# Reading a minibinder's interface, one change at a time

Our starting design is a 91-residue minibinder that lays a four-stranded sheet against a dinitrogenase iron-molybdenum cofactor biosynthesis domain-containing protein from Pseudomonadota. Every structure and binding outcome here is computed, and none comes from an experiment.

Target sequence: MKIAVASQEGLIVDTHFGHARQFLIYEVSGETCELLERRAVEQYCVGGQSMSSAIDGILAAVSDCHAVLVAMIGEPPRERLAAIGVQAVSDYANQPIDAALGDYARRQASE

Starting design: SESPLERRRRLLMAEVRRILREEGFNKPAFVKPNSFKPGRFIAVVEVDSPEKAEEVQRALERRGIPLELLLLAEVEDGGRRRFHAIFAVLQ

This is the structural model for those sequences.
């Protein structure tokens, strides 16, 4: 499955959805995860205000993903992601990406 | 071994890609499970215009794959207009 992660440096889940300038796209299969690419986006929130013109670009950037891991996300963007079948996940704030991806994948397999 | 859901996803994706190729659409297509509706799928097709998204939808529906357009998202691509047409696959 493809999972997007909001991260500045590719080490931890450190970025709030509204401040993301990129999403790191991982392929997660069984016990392995592999970084496929980095997708640049315009920030959803600039100067404390959400930018409606940026949301479509972000939705497109993660549209092939099962989930997006972020440090934090508000309800409006969470609903937009849900509408295109993308789960927003904020349970892993400040955790290492590989640990977060592994735990998420295990939870999905046990459901 | 491959789960039944993963087999259905793979077969649906192959069928969508085959139909699009036969209809002359030479653009990427991908099928994923819907994270919120178990057993249902989302198809994502890259197109060059909103009109092309309508053509894709009609082509797939004619071939027995009913769709609902969820979003037509414009993608920044070096001055070219590109779109991700995101469809719910209806049963």
């Amino acid at each position: 499955m493809k999972i997007a992660v909001a991260s500045q440096e590719g080490l931890i889940v450190d970025t709030h959805f509204g401040h993301a300038r990129q999403f790191l796209i991982y392929e997660v299969s069984g016990e392995t995860c592999e970084l496929l690419e980095r997708r640049a986006v315009e920030q959803y929130c600039v100067g404390g205000q959400s930018m409606s013109s940026a949301i479509d670009g972000i939705l497109a950037a993660v549209s092939d993903c099962h989930a997006v891991l972020v440090a934090m996300i508000g309800e409006p963007p969470r609903e937009r992601l849900a509408a295109i079948g993308v789960q927003a996940v904020s349970d892993y704030a400040n955790q290492p990406i590989d640990a977060a991806l592994g735990d998420y994948a295990r939870r999905q397999a046990s459901e | 071994s491959e789960s039944p859901l993963e087999r259905r996803r793979r077969l649906l994706m192959a069928e969508v890609r085959r139909i699009l190729r036969e209809e002359g659409f030479n653009k990427p297509a991908f099928v994923k499970p819907n994270s919120f509706k178990p057993g249902r799928f989302i198809a994502v097709v890259e197109v060059d215009s909103p009109e092309k998204a309508e053509e894709v939808q009609r082509a797939l529906e004619r071939r027995g794959i009913p769709l609902e357009l969820l979003l037509l998202a414009e993608v920044e691509d070096g001055g070219r207009r590109r779109f991700h047409a995101i469809f719910a696959v209806l049963q």

The binder's L70, L71, A73 and I86 cover a largely nonpolar patch around target residues L59, A60 and I84. Binder K32, S35 and H84 form hydrogen bonds to the target's backbone, while F36 reaches from a binder loop toward target A82 and its neighbors. Each step makes one change to the running best, beginning with this design.

## Step 1: F36M

Is F36M something I'd regret ordering?

Result: Probably; predicted binding gets worse.

The phenylalanine ring rests against target A82, G85, V86 and Q87. Flexible methionine may settle there less well, but the variant cannot be placed reliably, so the cause is uncertain. The starting design stays.

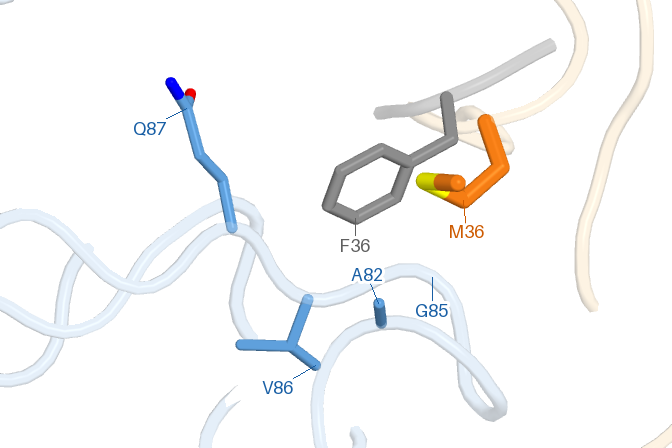
F36M overlaid on the earlier pose, with the old side chain gray, the new one orange and target A82, G85, V86 and Q87 blue. The close-ups each come from a single predicted structure, whose polar contacts are dashed; the text goes by what most predictions agree on, which may be fewer bonds.

## Step 2: A73G

Does A73G weaken or strengthen the binder's grip?

Result: It greatly strengthens the predicted grip and becomes the running best.

Alanine in the third strand presses against target A60, which glycine only grazes. Losing the methyl group may let the sheet settle better against that helix. Binder K32 gains a hydrogen bond to the backbone of target G85, and binder F36 reaches target A83, although binder S35 loses its hydrogen bonding to target H66.

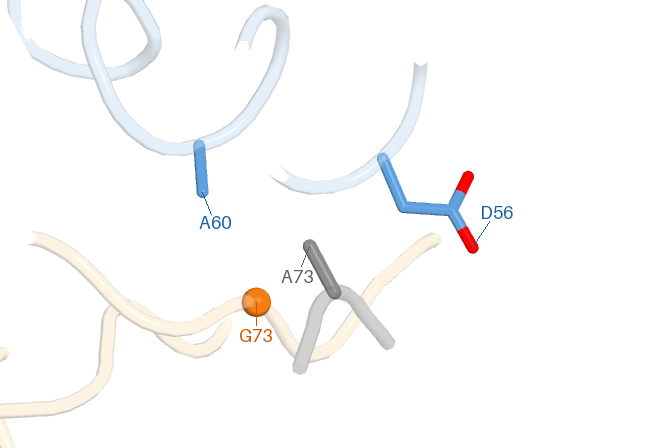
A73G beside target D56 and A60.

## Step 3: I42E

What does I42E do to binding?

Result: It severely impairs predicted binding and is dropped.

Isoleucine in the second strand makes a hydrophobic contact with target I84, whereas glutamate hardly reaches I84 or G85. Binder K32 also loses its hydrogen bonds to the backbone of target S63 and C65. A negative charge probably suits this greasy spot poorly and may pull the lysine out of position.

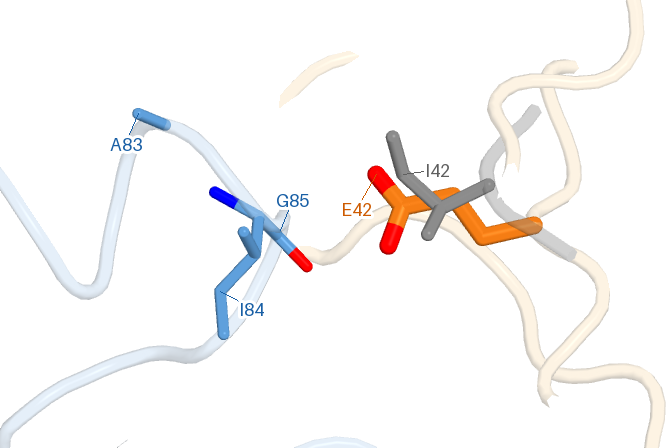
I42E with target A83, I84 and G85.

## Step 4: K32Y

Could K32Y weaken the interaction?

Result: Yes, it is predicted to weaken it greatly, so lysine stays.

From the first strand, lysine donates hydrogen bonds to the backbone of target S63, C65, I84 and G85. Its small, charged tip suits such a cluster of carbonyl oxygens. The tyrosine variant has no dependable pose, plausibly because a bulky ring with one hydroxyl cannot fill that role.

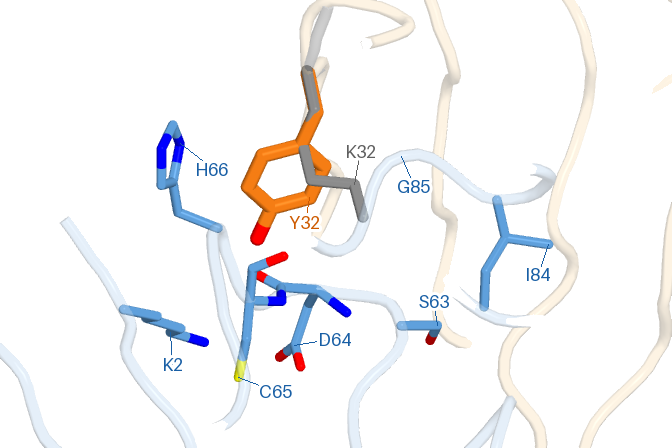
K32Y overlaid on the earlier pose, near target S63, C65, I84 and G85.

## Step 5: I86H

Would I regret ordering I86H?

Result: Probably; modelled binding gets much worse, and the change is discarded.

Binder I86, in the fourth strand, nestles against target S63 and I84. With histidine, no convincing complex emerges. A flat, polar ring is likely a poor match for a space occupied by branched hydrocarbon.

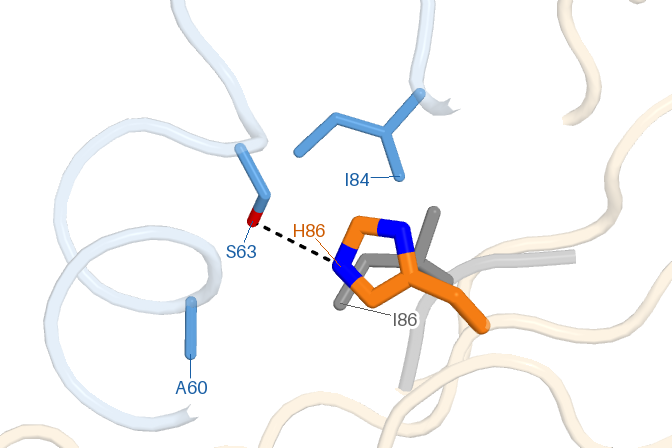
I86H among target A60, S63 and I84.

## Step 6: G78R

Does G78R loosen or tighten the grip?

Result: It tightens the predicted grip, making A73G/G78R the running best.

This loop glycine only brushes target R38, and arginine makes similarly faint contact with target L36 and R38, so its own contacts explain little. Next door, binder D77 gains a hydrogen bond to the backbone of target R38. Replacing a flexible glycine may steady the loop, even as binder E46 ends up near the like charge of target D64.

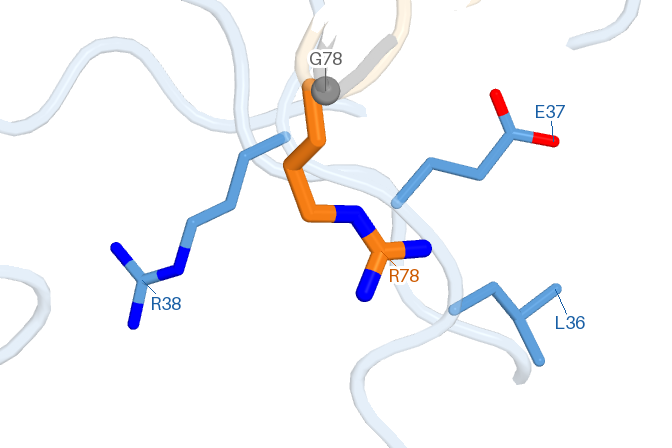
G78R alongside target L36, E37 and R38.

## Step 7: F36A

How does F36A affect binding?

Result: It leaves predicted binding about the same and is not adopted.

In the running best, the ring leans on target A82 and A83, while alanine just skims A82. The ring therefore seems dispensable here. Its loss alone is unlikely to explain methionine's poorer showing, though that change was made in a different background.

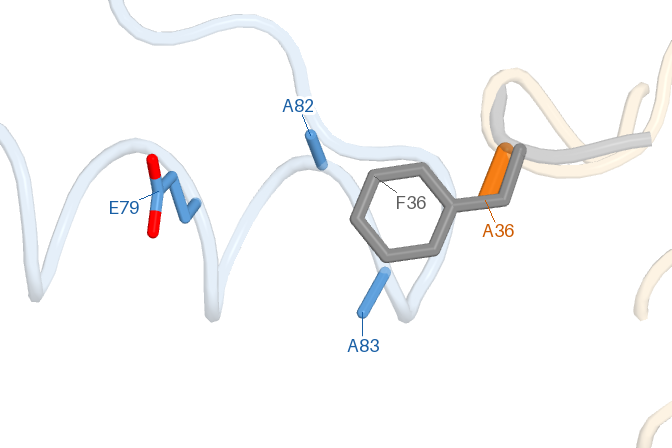
F36A near target E79, A82 and A83.

## Step 8: E76Q

Could E76Q weaken the interaction?

Result: Unlikely; it is expected to stay similar, and the running best stands.

Binder E76, in the third strand, shares a backbone-to-backbone hydrogen bond with target A40. Glutamine rests against A40 instead. Removing the negative charge appears to matter little here.

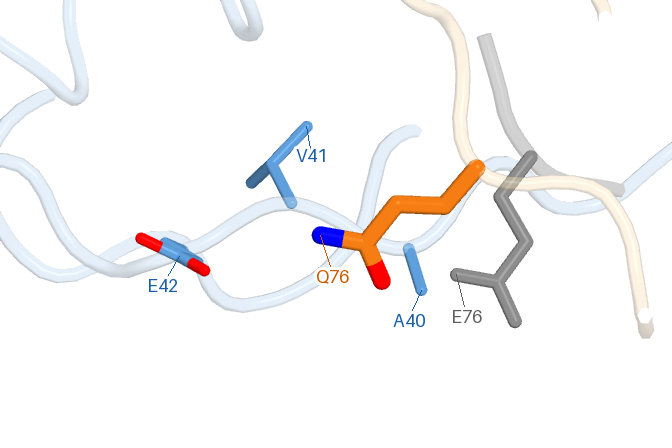
E76Q next to target A40, V41 and E42.

## Step 9: I42Q

Is I42Q an order I'd regret?

Result: Probably; computed binding falls sharply, so isoleucine stays.

Glutamine trades hydrophobic contact with target I84 for a hydrogen bond to that residue's backbone. As with glutamate, binder K32 loses its bonds to target S63 and C65. Since glutamine is neutral, the shared problem is probably a polar group where the site favors hydrocarbon. A new hydrogen bond need not repay the packing it replaces.

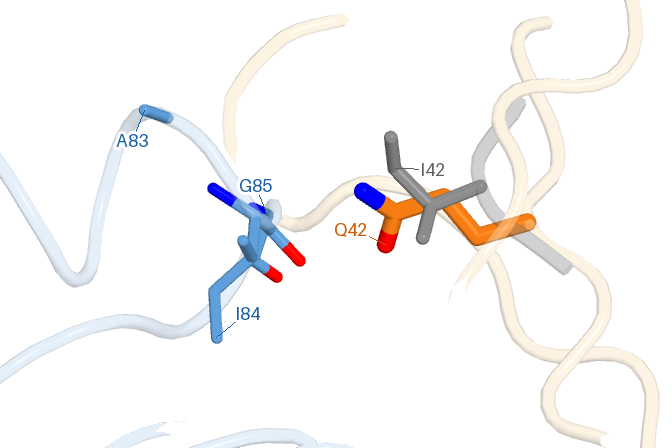
I42Q with target A83, I84 and G85.

## Step 10: L71P

Does L71P weaken or strengthen the hold on the target?

Result: It drastically weakens the predicted hold and is set aside.

Leucine in the third strand lies against target D56 and L59, and the proline variant cannot be positioned with confidence. Proline has less reach, lacks a backbone NH and restricts backbone angles, so it may both remove the contact and distort the strand.

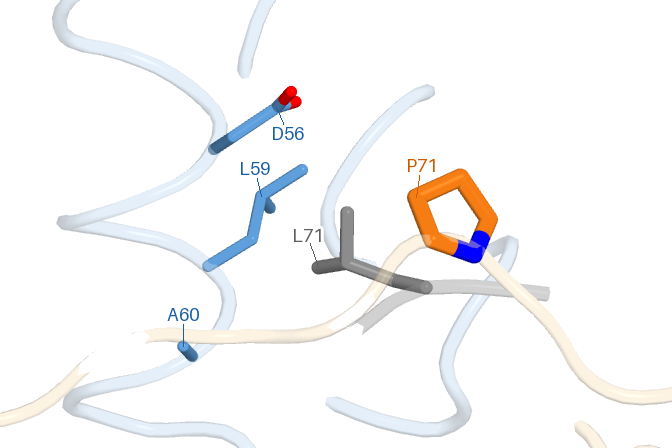
L71P overlaid on the earlier pose, beside target D56, L59 and A60.

## Step 11: G73L

What does G73L do to binding?

Result: It badly impairs modelled binding, so glycine stays.

Glycine sits lightly over target A60, while leucine leaves the binder without a trustworthy placement. With both alanine and leucine faring far worse than glycine, the likely explanation is that the target helix leaves little room for a side chain.

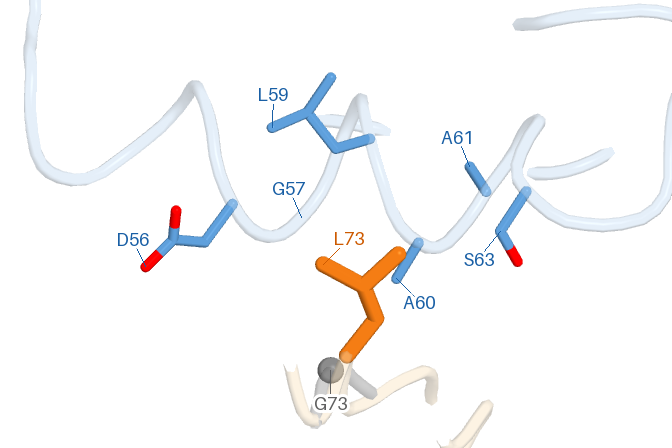
G73L overlaid on the earlier pose, facing target D56, G57, L59, A60, A61 and S63.

## Step 12: K32P

Could K32P weaken the interaction?

Result: Yes, a weaker interaction is predicted, and the change is dropped.

Proline makes no lasting contact with the target and cannot donate lysine's hydrogen bonds. Binder F30 also loses touch with target K2, and binder F36 with target A82 and A83, suggesting that the disturbance spreads along the strand into the loop.

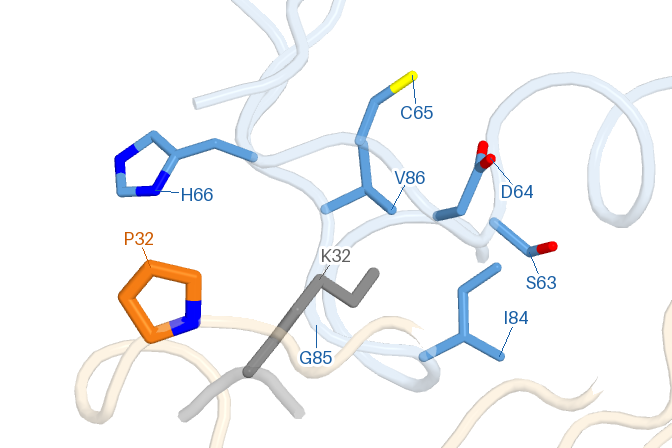
K32P near target S63, C65, I84 and G85.

## Step 13: K32Q

Would I be sorry to have ordered K32Q?

Result: Probably; predicted binding declines, so lysine remains.

Glutamine keeps the hydrogen bonds to the backbone of target S63 and C65, but loses those to I84 and G85. A neutral amide apparently does only part of the job, whereas lysine's charged tip bridges both stretches of the target chain.

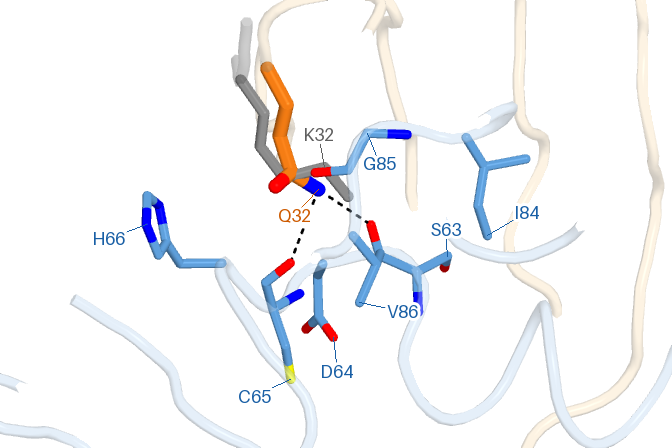
K32Q with target S63, C65, I84 and G85.

## Step 14: V75S

Does V75S strengthen or weaken the grip?

Result: It greatly weakens the computed grip and is discarded.

Valine in the third strand fits against target R39, A60 and A61. The serine variant yields no reliable arrangement. Being smaller, polar and less inclined to form strands, serine probably gives up both hydrophobic contact and some support for the sheet.

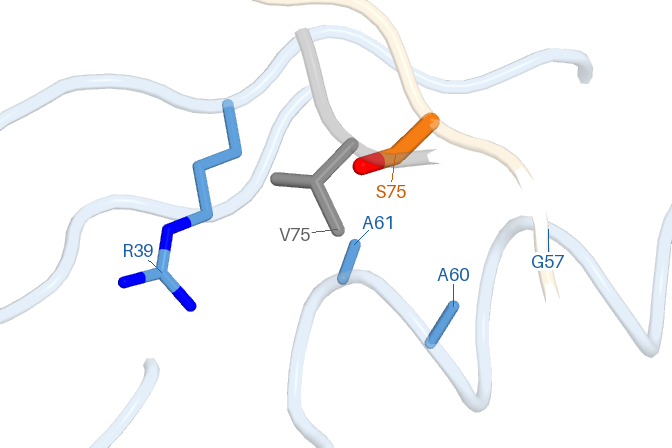
V75S among target R39, G57, A60 and A61.

## Step 15: E76K

What effect does E76K have on binding?

Result: It leaves predicted binding essentially unchanged and is not carried forward.

In place of glutamate's backbone hydrogen bond with target A40, lysine lies against A40 and forms a salt bridge with target E42. Salt bridges exposed to water often add little, and binder V75 loses contact with target A61, which may offset any gain. Negative, neutral and positive side chains all fare alike here.

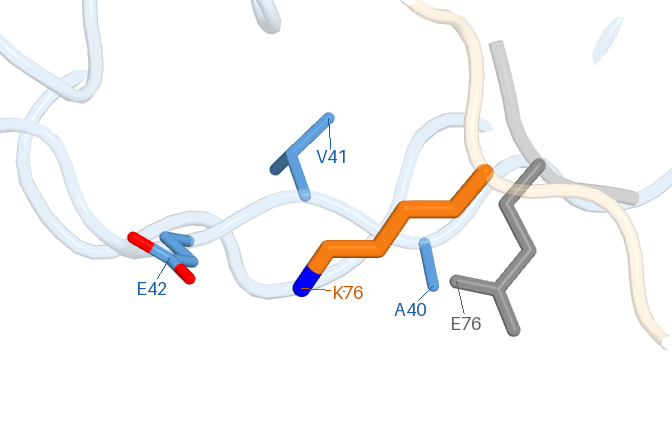
E76K beside target A40, V41 and E42.

## Step 16: S35F

Might S35F weaken the interaction?

Result: Unlikely; the modelled interaction stays similar, and serine is kept.

This loop serine touches target A82, and phenylalanine extends the contact to target G85 and V86. Covering more surface brings no clear benefit, perhaps because a loop holds the ring only loosely.

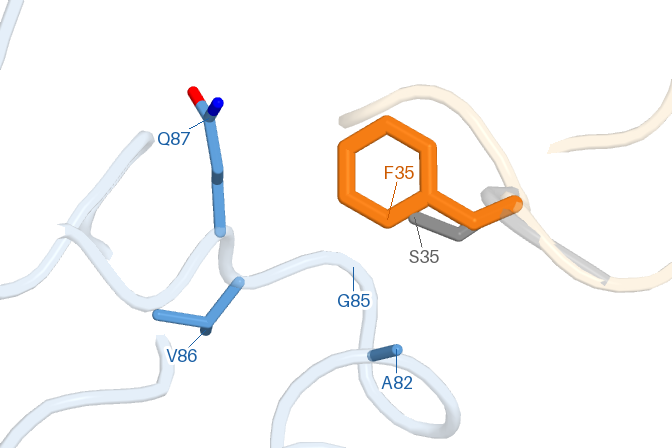
S35F near target A82, G85, V86 and Q87.

## Step 17: I86M

Is I86M something I'd regret ordering?

Result: Probably; predicted binding gets far worse, and the running best stands.

Isoleucine's fit against target S63 and I84 gives way to a complex too uncertain to interpret. Methionine is also hydrophobic, so greasiness alone seems insufficient. Like histidine, it reaches farther than isoleucine and lacks the branch next to the backbone that favors a strand.

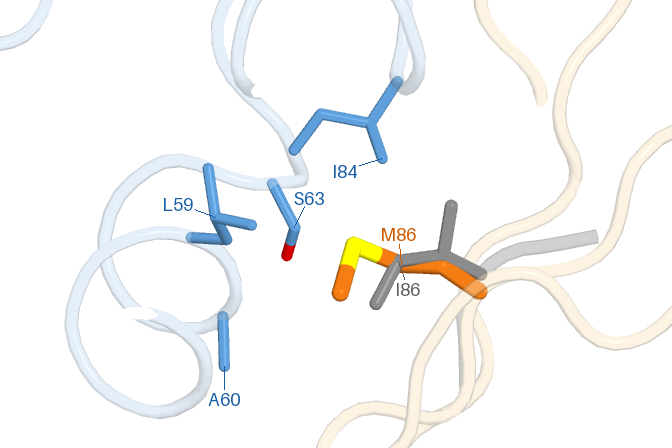
I86M with target L59, A60, S63 and I84.

## Step 18: D77Y

Does D77Y loosen or tighten the grip?

Result: Neither; the predicted grip is essentially unchanged, so aspartate stays.

At the end of the third strand, aspartate bonds to the backbone of target R38 but sits near negatively charged target E37. Tyrosine gives up both the bond and the repulsion, resting on target E37 and R39 instead. The gains and losses may simply cancel.

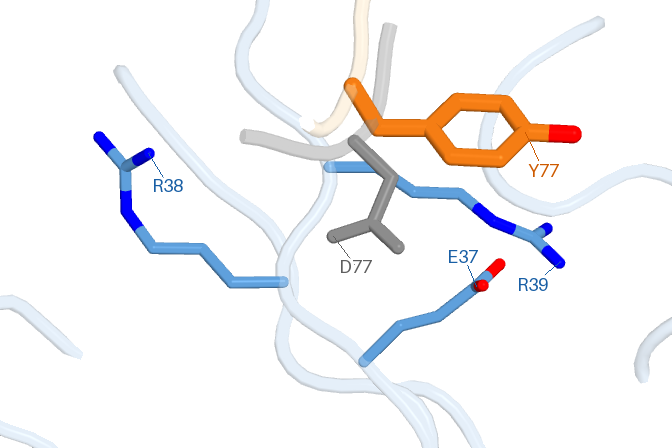
D77Y alongside target E37, R38 and R39.

## Step 19: I86V

What does I86V do to binding?

Result: It enhances predicted binding and joins the running best.

Valine keeps the contact with target I84 and lets go of target S63. Binder F36 shifts from target A83 toward target G85, V86 and Q87. Valine retains the branching that histidine and methionine lack and is one carbon smaller than isoleucine, which may let the sheet sit more comfortably.

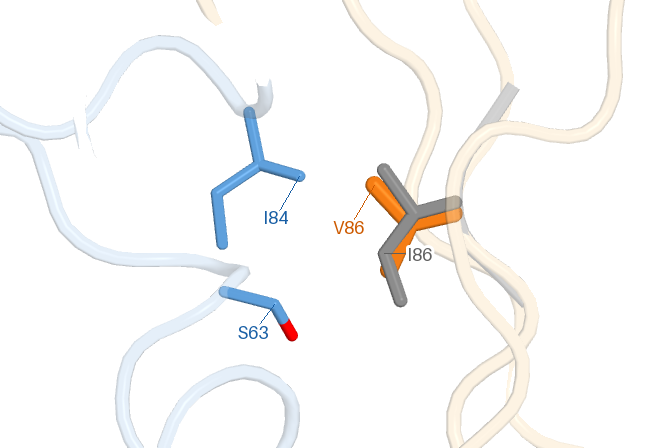
I86V next to target S63 and I84.

## The design with A73G/G78R/I86V

The overall best carries A73G/G78R/I86V. It is predicted to bind far better than the starting design, and its interface is modelled with confidence.

Final sequence: SESPLERRRRLLMAEVRRILREEGFNKPAFVKPNSFKPGRFIAVVEVDSPEKAEEVQRALERRGIPLELLLLGEVEDRGRRRFHAVFAVLQ

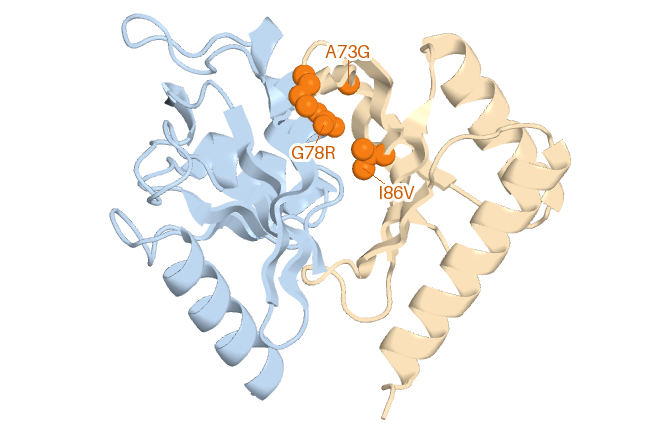
The whole complex, with the target pale blue, the binder pale orange and the changes A73G/G78R/I86V as orange spheres.

## What this target wants from a binder

The predictions favor a close-fitting hydrophobic sheet face. Binder I42, L70, L71 and V86 gather around target I84, while binder L71 and V75 cover the helix bearing target A60. Polar replacements at binder positions 42 and 75, and proline at 71, all carry large predicted costs. Size matters too: position 73 does best as glycine, and 86 as a compact, branched valine, with histidine and methionine to be avoided.

Beside that face, the predictions favor lysine at binder position 32, bonding to the backbone of target S63, C65, I84 and G85. Glutamine, proline and tyrosine all fall short. Binder H84 adds hydrogen bonds to target A60 and S63, and binder R82 forms a salt bridge with target E37, though these two, like L70, are never varied.

Elsewhere the predictions are more forgiving. Arginine is preferred to glycine at binder position 78, positions 35, 76 and 77 tolerate the changes tried, and 36 accepts alanine although methionine fares worse in the starting design. An extra ring or salt bridge at 35, 76 or 77 brings no clear predicted gain, so the priority is to keep the lysine and a snug, uncrowded hydrophobic face.